# Designing a minibinder against UPF0102 protein A2731_02300

The target is UPF0102 protein A2731_02300 from Candidatus Buchananbacteria.

Target sequence: MSNNKKIGKSGERIAKWYFKNRGYQILETNYHTRQGEIDIICKKDMELVFVEVKTRTSTSFGYPEQAINEQKQKHLAEAIEKFVSEYQGQIELIRIDAICIQLNSHGKASIKHFENIIQDTNHNDFEN

Starting minibinder: FGEFLMERFRRKGLRRAVRALERLERAIEAGRLSERLFADALARVSDPKDRALLRFFFQMAEAQLQGRSPSASSDEGEDEEEVQ

A model of the two together, with the target as the first chain:
Amino acid sequence: MSNNKKIGKSGERIAKWYFKNRGYQILETNYHTRQGEIDIICKKDMELVFVEVKTRTSTSFGYPEQAINEQKQKHLAEAIEKFVSEYQGQIELIRIDAICIQLNSHGKASIKHFENIIQDTNHNDFEN
Amino acid sequence: FGEFLMERFRRKGLRRAVRALERLERAIEAGRLSERLFADALARVSDPKDRALLRFFFQMAEAQLQGRSPSASSDEGEDEEEVQ
Repeated sequence: MSNNKKIGKSGERIAKWYFKNRGYQILETNYHTRQGEIDIICKKDMELVFVEVKTRTSTSFGYPEQAINEQKQKHLAEAIEKFVSEYQGQIELIRIDAICIQLNSHGKASIKHFENIIQDTNHNDFEN
Repeated sequence: FGEFLMERFRRKGLRRAVRALERLERAIEAGRLSERLFADALARVSDPKDRALLRFFFQMAEAQLQGRSPSASSDEGEDEEEVQ
């Protein structure tokens, strides 16, 4: 097994527990579409959340602002389209989150959760 | 994503919503975000799931156009503050 695959699996496990512990219902993990995969799809209340998991080993590594480039937007939009077409539950809001998990070789994890990386934070902050 | 939404609204017989979305999509393709066209489209849609999809569509368009907006000056590489 490659180290990257083991590291990614650990990060996804941690991310799943992070959201479960915060009251989210996990709907899918490793959701595959023709365009790629979504790491976690979860829901809390009536808000459907698509989560990108970034796992890194512990080096001096900044948490990247996960600005969504055009290519990734396309992949996310198509995956969201497919999932929502099949989903039977009630949805009032959709958001995309990123969660960055930094592992060291001793099994310690540092977690940073970035909510709504497409910018859904109280729209009026532009004037400030 | 707009094509999916138009097809979905067509299947539901929401003809006015389709027209409003076409106008909104045309403006977005021209590089313009119109809150008025978005509000008009949203007013034609009552189903909460459809409203959530439409809101998400507009948010993605906003993020895409914001990433392409010419800032003043030349310092366009230096946006380091996501709001914390």

Nothing here was tested in an assay: all structures and effects on binding are model predictions.

## Helix 4 and the surface beneath it

Trial 1 makes L33A/F38Y/Q64N, and predicted binding is stronger. Binder positions 33 and 38 have no steady target contact before or after. On helix 4, Q64 grazes target E70 and Q73, and the shorter N64 grazes only Q73. The binder shifts, so that its R55 hydrogen-bonds to the backbone of target E92 and its Q59 packs against target Q119. These new contacts may explain the gain, though no single edit can be credited. This design becomes the current lead.

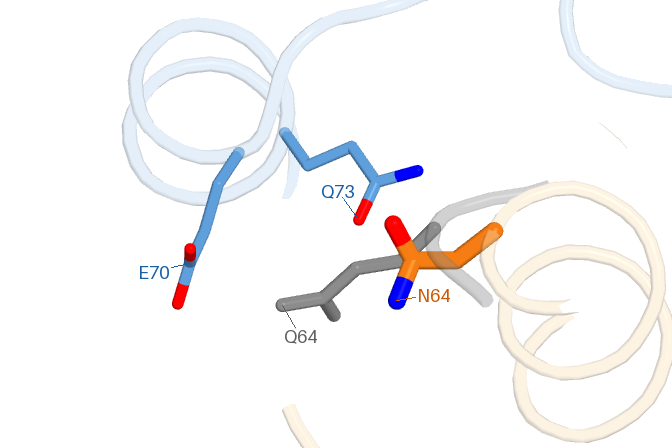
Binder edit Q64N near target E70 and Q73, with the old side chain gray, the new one orange and target residues blue. The close-ups each come from a single predicted structure, whose polar contacts are dashed; the discussion ignores those that don't recur across predictions.

Trial 2, A33V/A52K/Q84T, is predicted to diminish binding sharply, and the model cannot place the binder reliably. In the lead, A33 is off the interface and the terminal Q84 only brushes the target, but A52 on helix 4 rests against target E92 and I94. A long, charged lysine plausibly does not fit there.

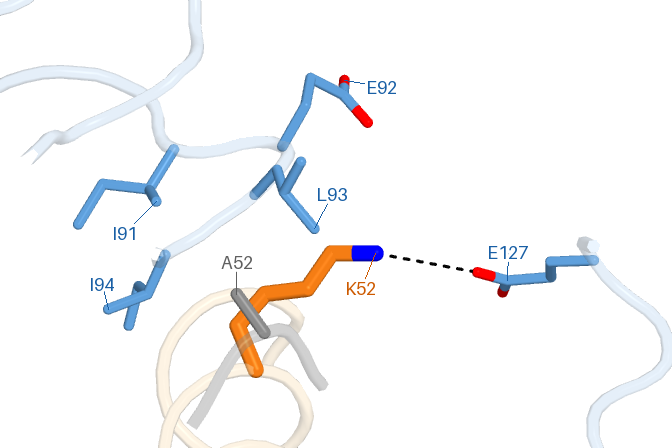
Binder edit A52K with target I91, E92, L93 and I94.

With L53R/N64L/E80M in trial 3, the modelled interaction gets weaker. Binder L53 packs against target V84 and I94, whereas R53 gives up both for a salt bridge with target E81. Binder L64 and M60 gain packing on target Q73, and M80 loses the light contact that E80 has with target I111 and K112. An exposed charge pair is probably poor compensation for lost hydrophobic packing.

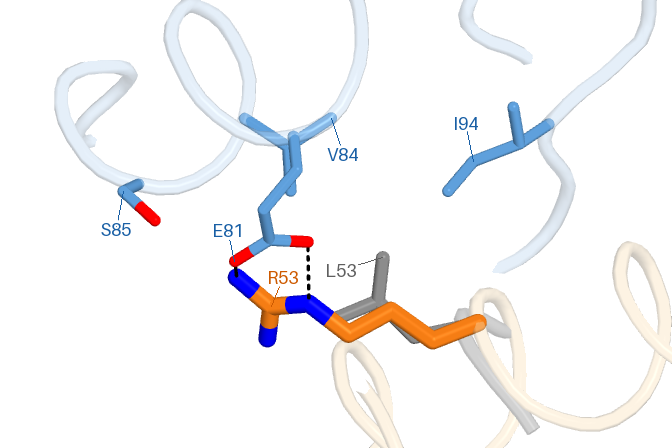
Binder edit L53R with target E81, V84, S85 and I94.

## The C-terminal tail and the edges of the helical site

Trial 4 introduces K49V/D79E/E81V, which is predicted to be deleterious. Binder K49, on helix 4, hydrogen-bonds to the backbone of target V84 and Y87, where a helix ends and carbonyls are typically free. Valine cannot do this and only skims the site. In the tail, E79 keeps the salt bridge to target R22 but loses the hydrogen bond to Y18, while V81 still packs against target W17 and I111. The tail's backbone pairing slides along the target strand, adding contacts through binder V83, apparently too little to offset the losses.

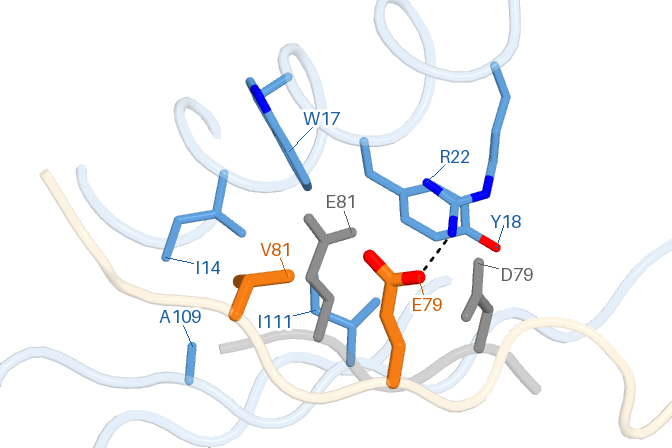
Binder edits E81V and D79E near target W17, Y18, R22 and I111, with the old binder laid onto the new pose.

In trial 5, A52S/E62N/E78K, predicted binding is weaker. The more polar S52 keeps contact with target E92 but loses I94. Reversing the charge at binder position 78 removes a salt bridge with target K112 and packing against F114. Binder N62 only grazes target T121, and binder F1 comes off target E81. Any of the losses could contribute.

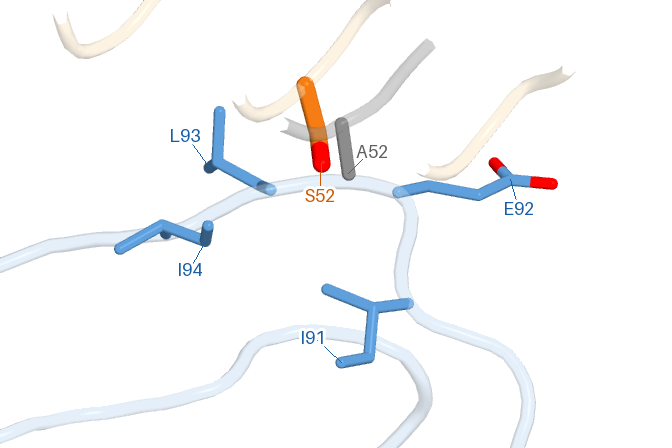
Binder edit A52S with target I91, E92, L93 and I94.

Trial 6, F4N/K49M/V83G, makes the modelled interaction much weaker. Binder M49 packs against target V84, Y87 and I91 but lacks lysine's amine for the backbone hydrogen bonds. Binder G83 loses valine's packing on target W17 and I111, along with its backbone bond to A109. On helix 1, N4 still touches target E81. Two anchors appear to be loosened at once.

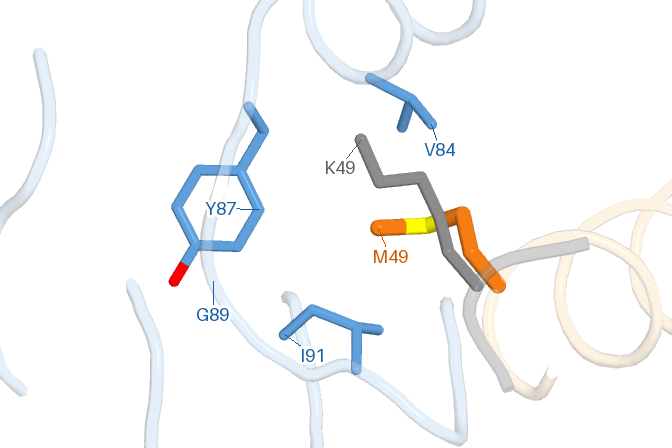
Binder edit K49M with target V84, Y87, G89 and I91.

Trial 7 brings R8L/E76K/V83I and is predicted to diminish binding. Binder L8 packs against target E81, where R8 only brushes S85, and K76 loses a marginal contact with target F114. Binder I83 keeps target W17 and the A109 backbone bond but trades I111 for I14. As the binder moves, its F1 leaves target A77 and E81, while its K12, L53 and F57 pick up contacts with that pair. This mixed exchange does not clearly explain the result.

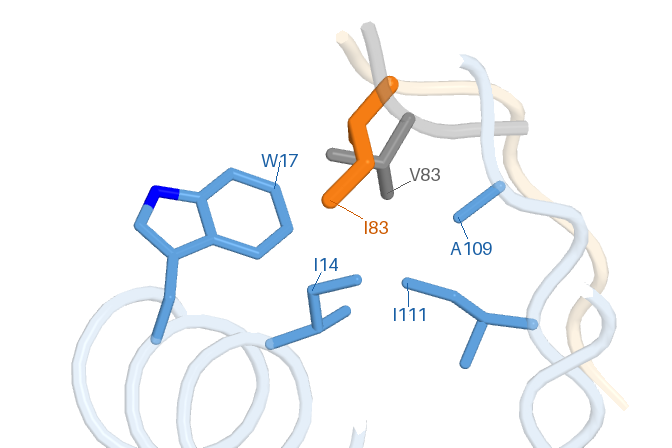
Binder edit V83I with target I14, W17, A109 and I111.

## The hydrophobic center and its rim

For F56E/Q59M/S74A in trial 8, predicted binding is far weaker, and no dependable complex emerges. In the lead, binder F56 sits among target I80, I94 and I96, where burying a carboxylate would be costly. That is the likeliest cause, although M59 also cannot reproduce the hydrogen bond from binder Q59 to target Q119. Binder S74 has little contact to lose.

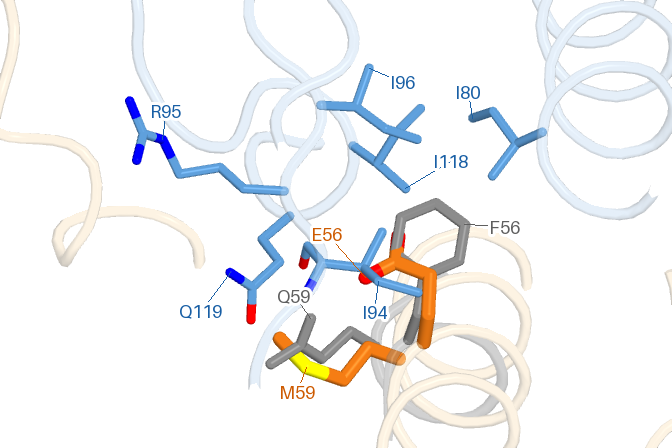
Binder edits F56E and Q59M with target I80, I94, I96, I118 and Q119.

Trial 9, F1M/E62R/D75P, is predicted to boost binding. Binder F1 packs against target A77 and E81, and the slimmer M1 against A77 alone. Positions 62 and 75 stay clear of the target. The binder resettles with its M60 against target Q73, which may help, but the contacts do not show which edit matters. All three are carried forward in the current lead.

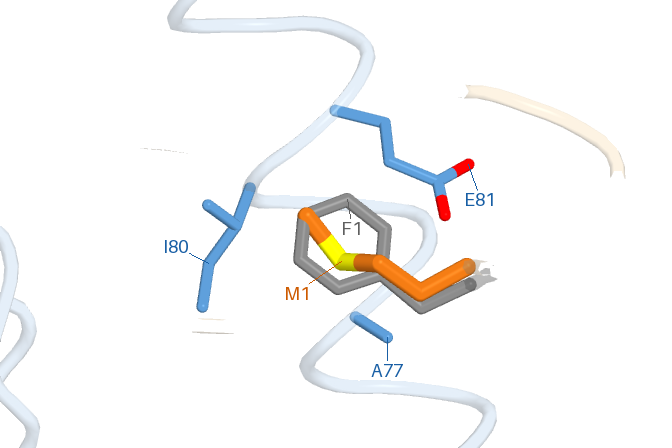
Binder edit F1M with target A77, I80 and E81.

Trial 10 makes the single edit Q66A, predicted to be neutral. Binder Q66, on helix 4, only brushes target N122, and alanine makes no steady contact. This fringe contact seems dispensable, and the lead is unchanged.

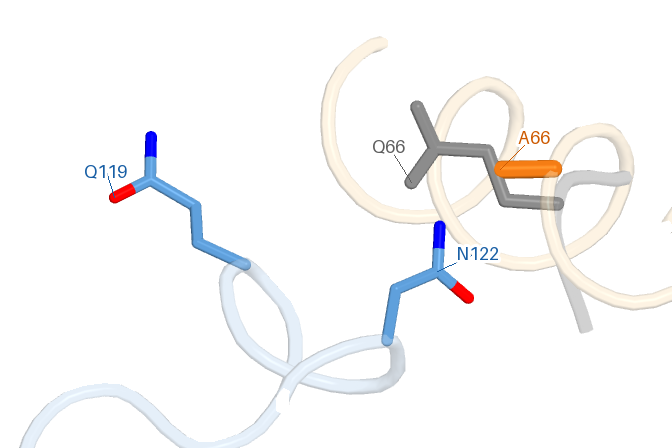
Binder edit Q66A with target Q119 and N122.

With M1R/R55W/Q66H in trial 11, the modelled interaction gets far weaker. Binder R1 exchanges packing on target A77 for a position near the like-charged K74. Binder W55 loses arginine's hydrogen bond to the target E92 backbone and hardly reaches I94. H66 makes no steady contact, but neither does the harmless A66, so positions 1 and 55 are the likelier culprits.

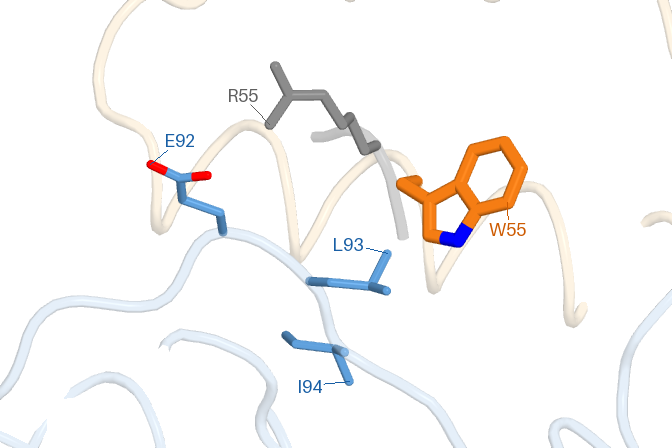
Binder edit R55W with target E92, L93 and I94.

Trial 12, R8E/K49A/L53N, is predicted to be strongly deleterious, leaving the binder without a reliable placement. Binder A49 cannot make lysine's hydrogen bonds, and N53 puts a polar amide where leucine covers target V84 and I94. Binder E8 also brings negative charge toward the helix bearing target E81. Each is a plausible liability.

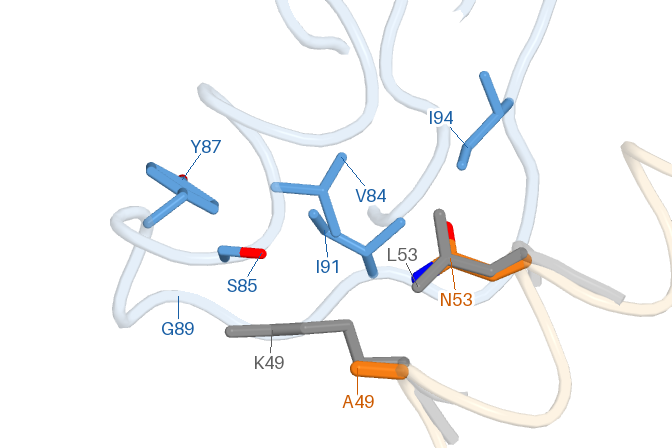
Binder edits K49A and L53N near target V84, Y87, I91 and I94, with the variant laid onto the earlier design's pose.

In trial 13, M1F/Q59R/N64Q, predicted binding is much weaker. Binder F1 adds packing on target I80 and E81, and Q64 keeps the hydrogen bond that N64 now makes to target Q73 while adding contact with E70. Binder R59 moves from target Q119 to I118, and binder M60 loses Q73. The larger side chains may unseat helix 4, but the contacts alone do not account for so large a drop.

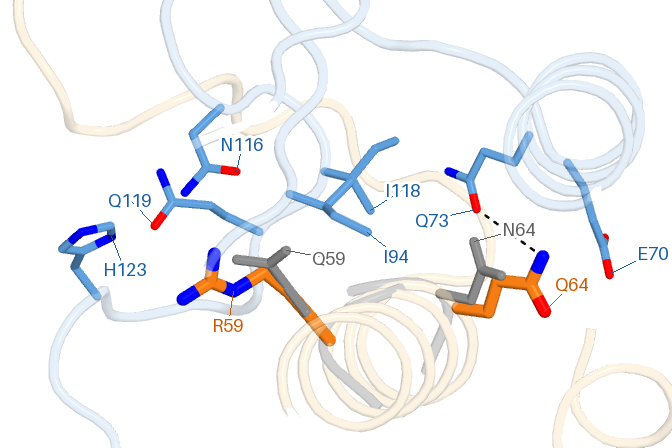
Binder edits Q59R and N64Q with target E70, Q73, I118 and Q119.

Trial 14 makes F56L alone, and the modelled interaction gets stronger. Phenylalanine touches target I80, I94 and I96, while leucine touches only I80. The binder shifts, its M1 leaving target A77 and its A52 leaving I91 and E92. In return, helix 1 engages more closely: F4 packs against target A77, and R8 packs against and forms a salt bridge with target E81. A smaller side chain that is still hydrophobic seems to let both helices seat better. F56L joins the current lead.

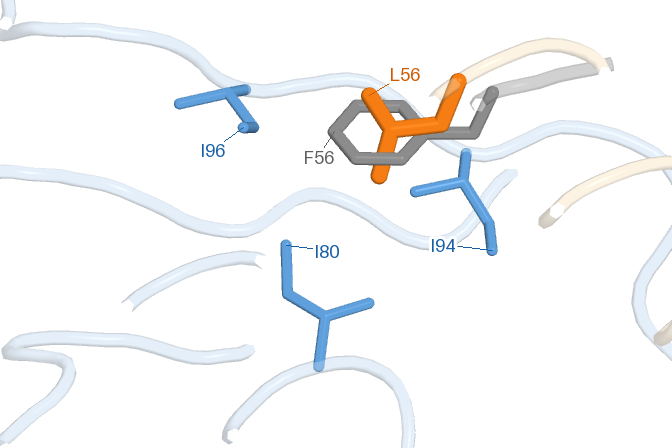
Binder edit F56L with target I80, I94 and I96.

## Helix 1 and the tail's charge pairs

Trial 15, F4R/D79V/E81Q, is predicted to diminish binding. Binder R4 loses target A77 and lies beside the like-charged K82. In the tail, V79 and Q81 pack against target Y18 and W17 respectively, but the salt bridge from binder E81 to target R22 is gone. The start of the binder gains backbone hydrogen bonds to target E81, while binder R8 loses its hold on target E81 and S85. The lost charge pairs probably outweigh these additions.

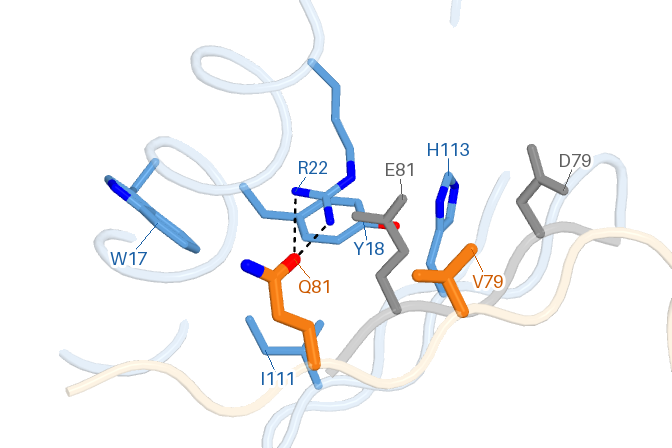
Binder edits E81Q and D79V near target W17, Y18 and R22, with the old binder laid onto the new pose.

Trial 16 introduces R11W/S69A/A72Q, and predicted binding is far weaker. Binder R11 forms a salt bridge with target E81, whereas W11 finds no steady contact. Binder R8 also loses its packing on target E81 and its hydrogen bond to S85. The two loop edits add only a glancing contact, and new packing by binder F4 and F57 seems unable to replace the arginine interactions.

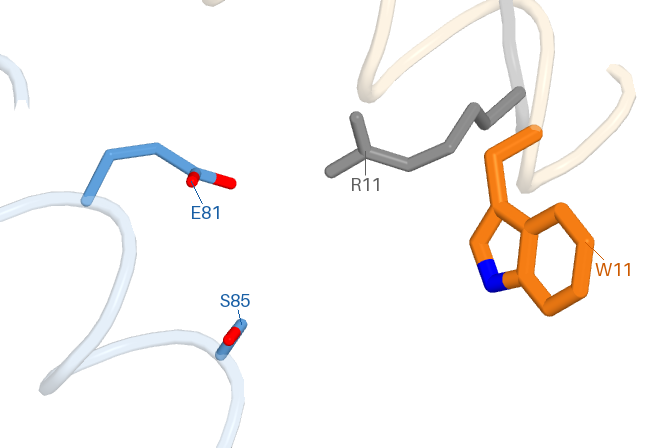
Binder edit R11W with target E81 and S85.

Trial 17, R11H/S71Q/E81D, is predicted to be strongly deleterious. Binder H11, shorter and mostly uncharged, loses the salt bridge to target E81, and binder R8 loses its own too. In the tail, D81 keeps the negative charge but no longer reaches target R22. Position 71 stays off the interface. Both reach and charge appear to matter for these pairs.

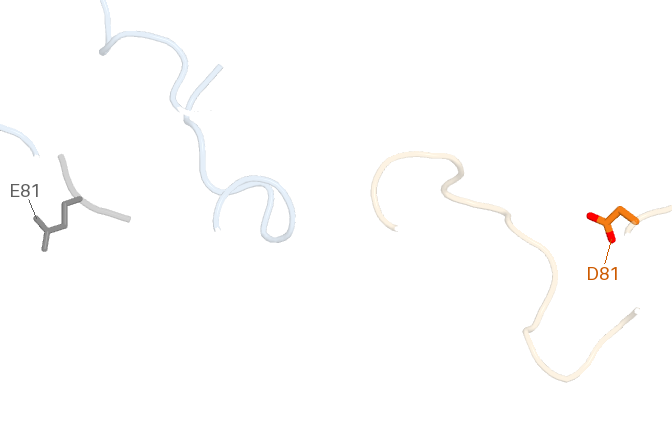
Binder edit E81D, with the old binder laid onto the new pose and no target residue close enough to be drawn.

## What the target wants

The best design overall comes from trial 14 and carries F1M/L33A/F38Y/F56L/E62R/Q64N/D75P. Its predicted binding is far stronger than that of the starting design, and the interface is modelled with confidence.

Final sequence: MGEFLMERFRRKGLRRAVRALERLERAIEAGRASERLYADALARVSDPKDRALLRLFFQMARANLQGRSPSASSPEGEDEEEVQ

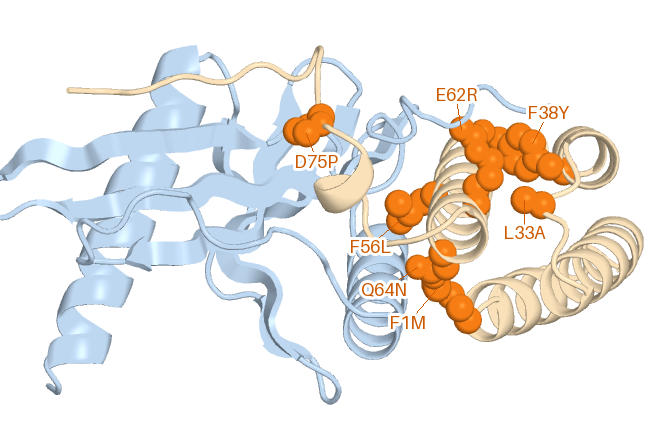
The final complex, with the target pale blue, the binder pale orange and side chains that differ from the start as orange spheres.

The predictions favor a hydrophobic face on binder helix 4. It has a small A52 against target L93 and I94, L53 against V84 and I94, L56 against I80, and M60 across Q73, A77 and I118. Hydrogen bonds secure its two ends, from binder K49 to the backbone of target V84 and Y87, and from binder N64 to target Q73. On helix 1, the predictions favor F4 against target A77 and E81, with R8 and R11 both pairing with that glutamate. The tail adds binder E81 opposite target R22, and binder V83 against target W17 and I111.

They disfavor polar or charged side chains at binder positions 52, 53 and 56, replacing K49 or R11, and placing arginine at positions 1 or 4, near the target's lysines. These lessons come from combined edits and so remain inferences. Only two edits are tested alone: Q66A suggests that a fringe contact can be spared, and F56L that the fit of the whole binder matters more than how much one side chain touches.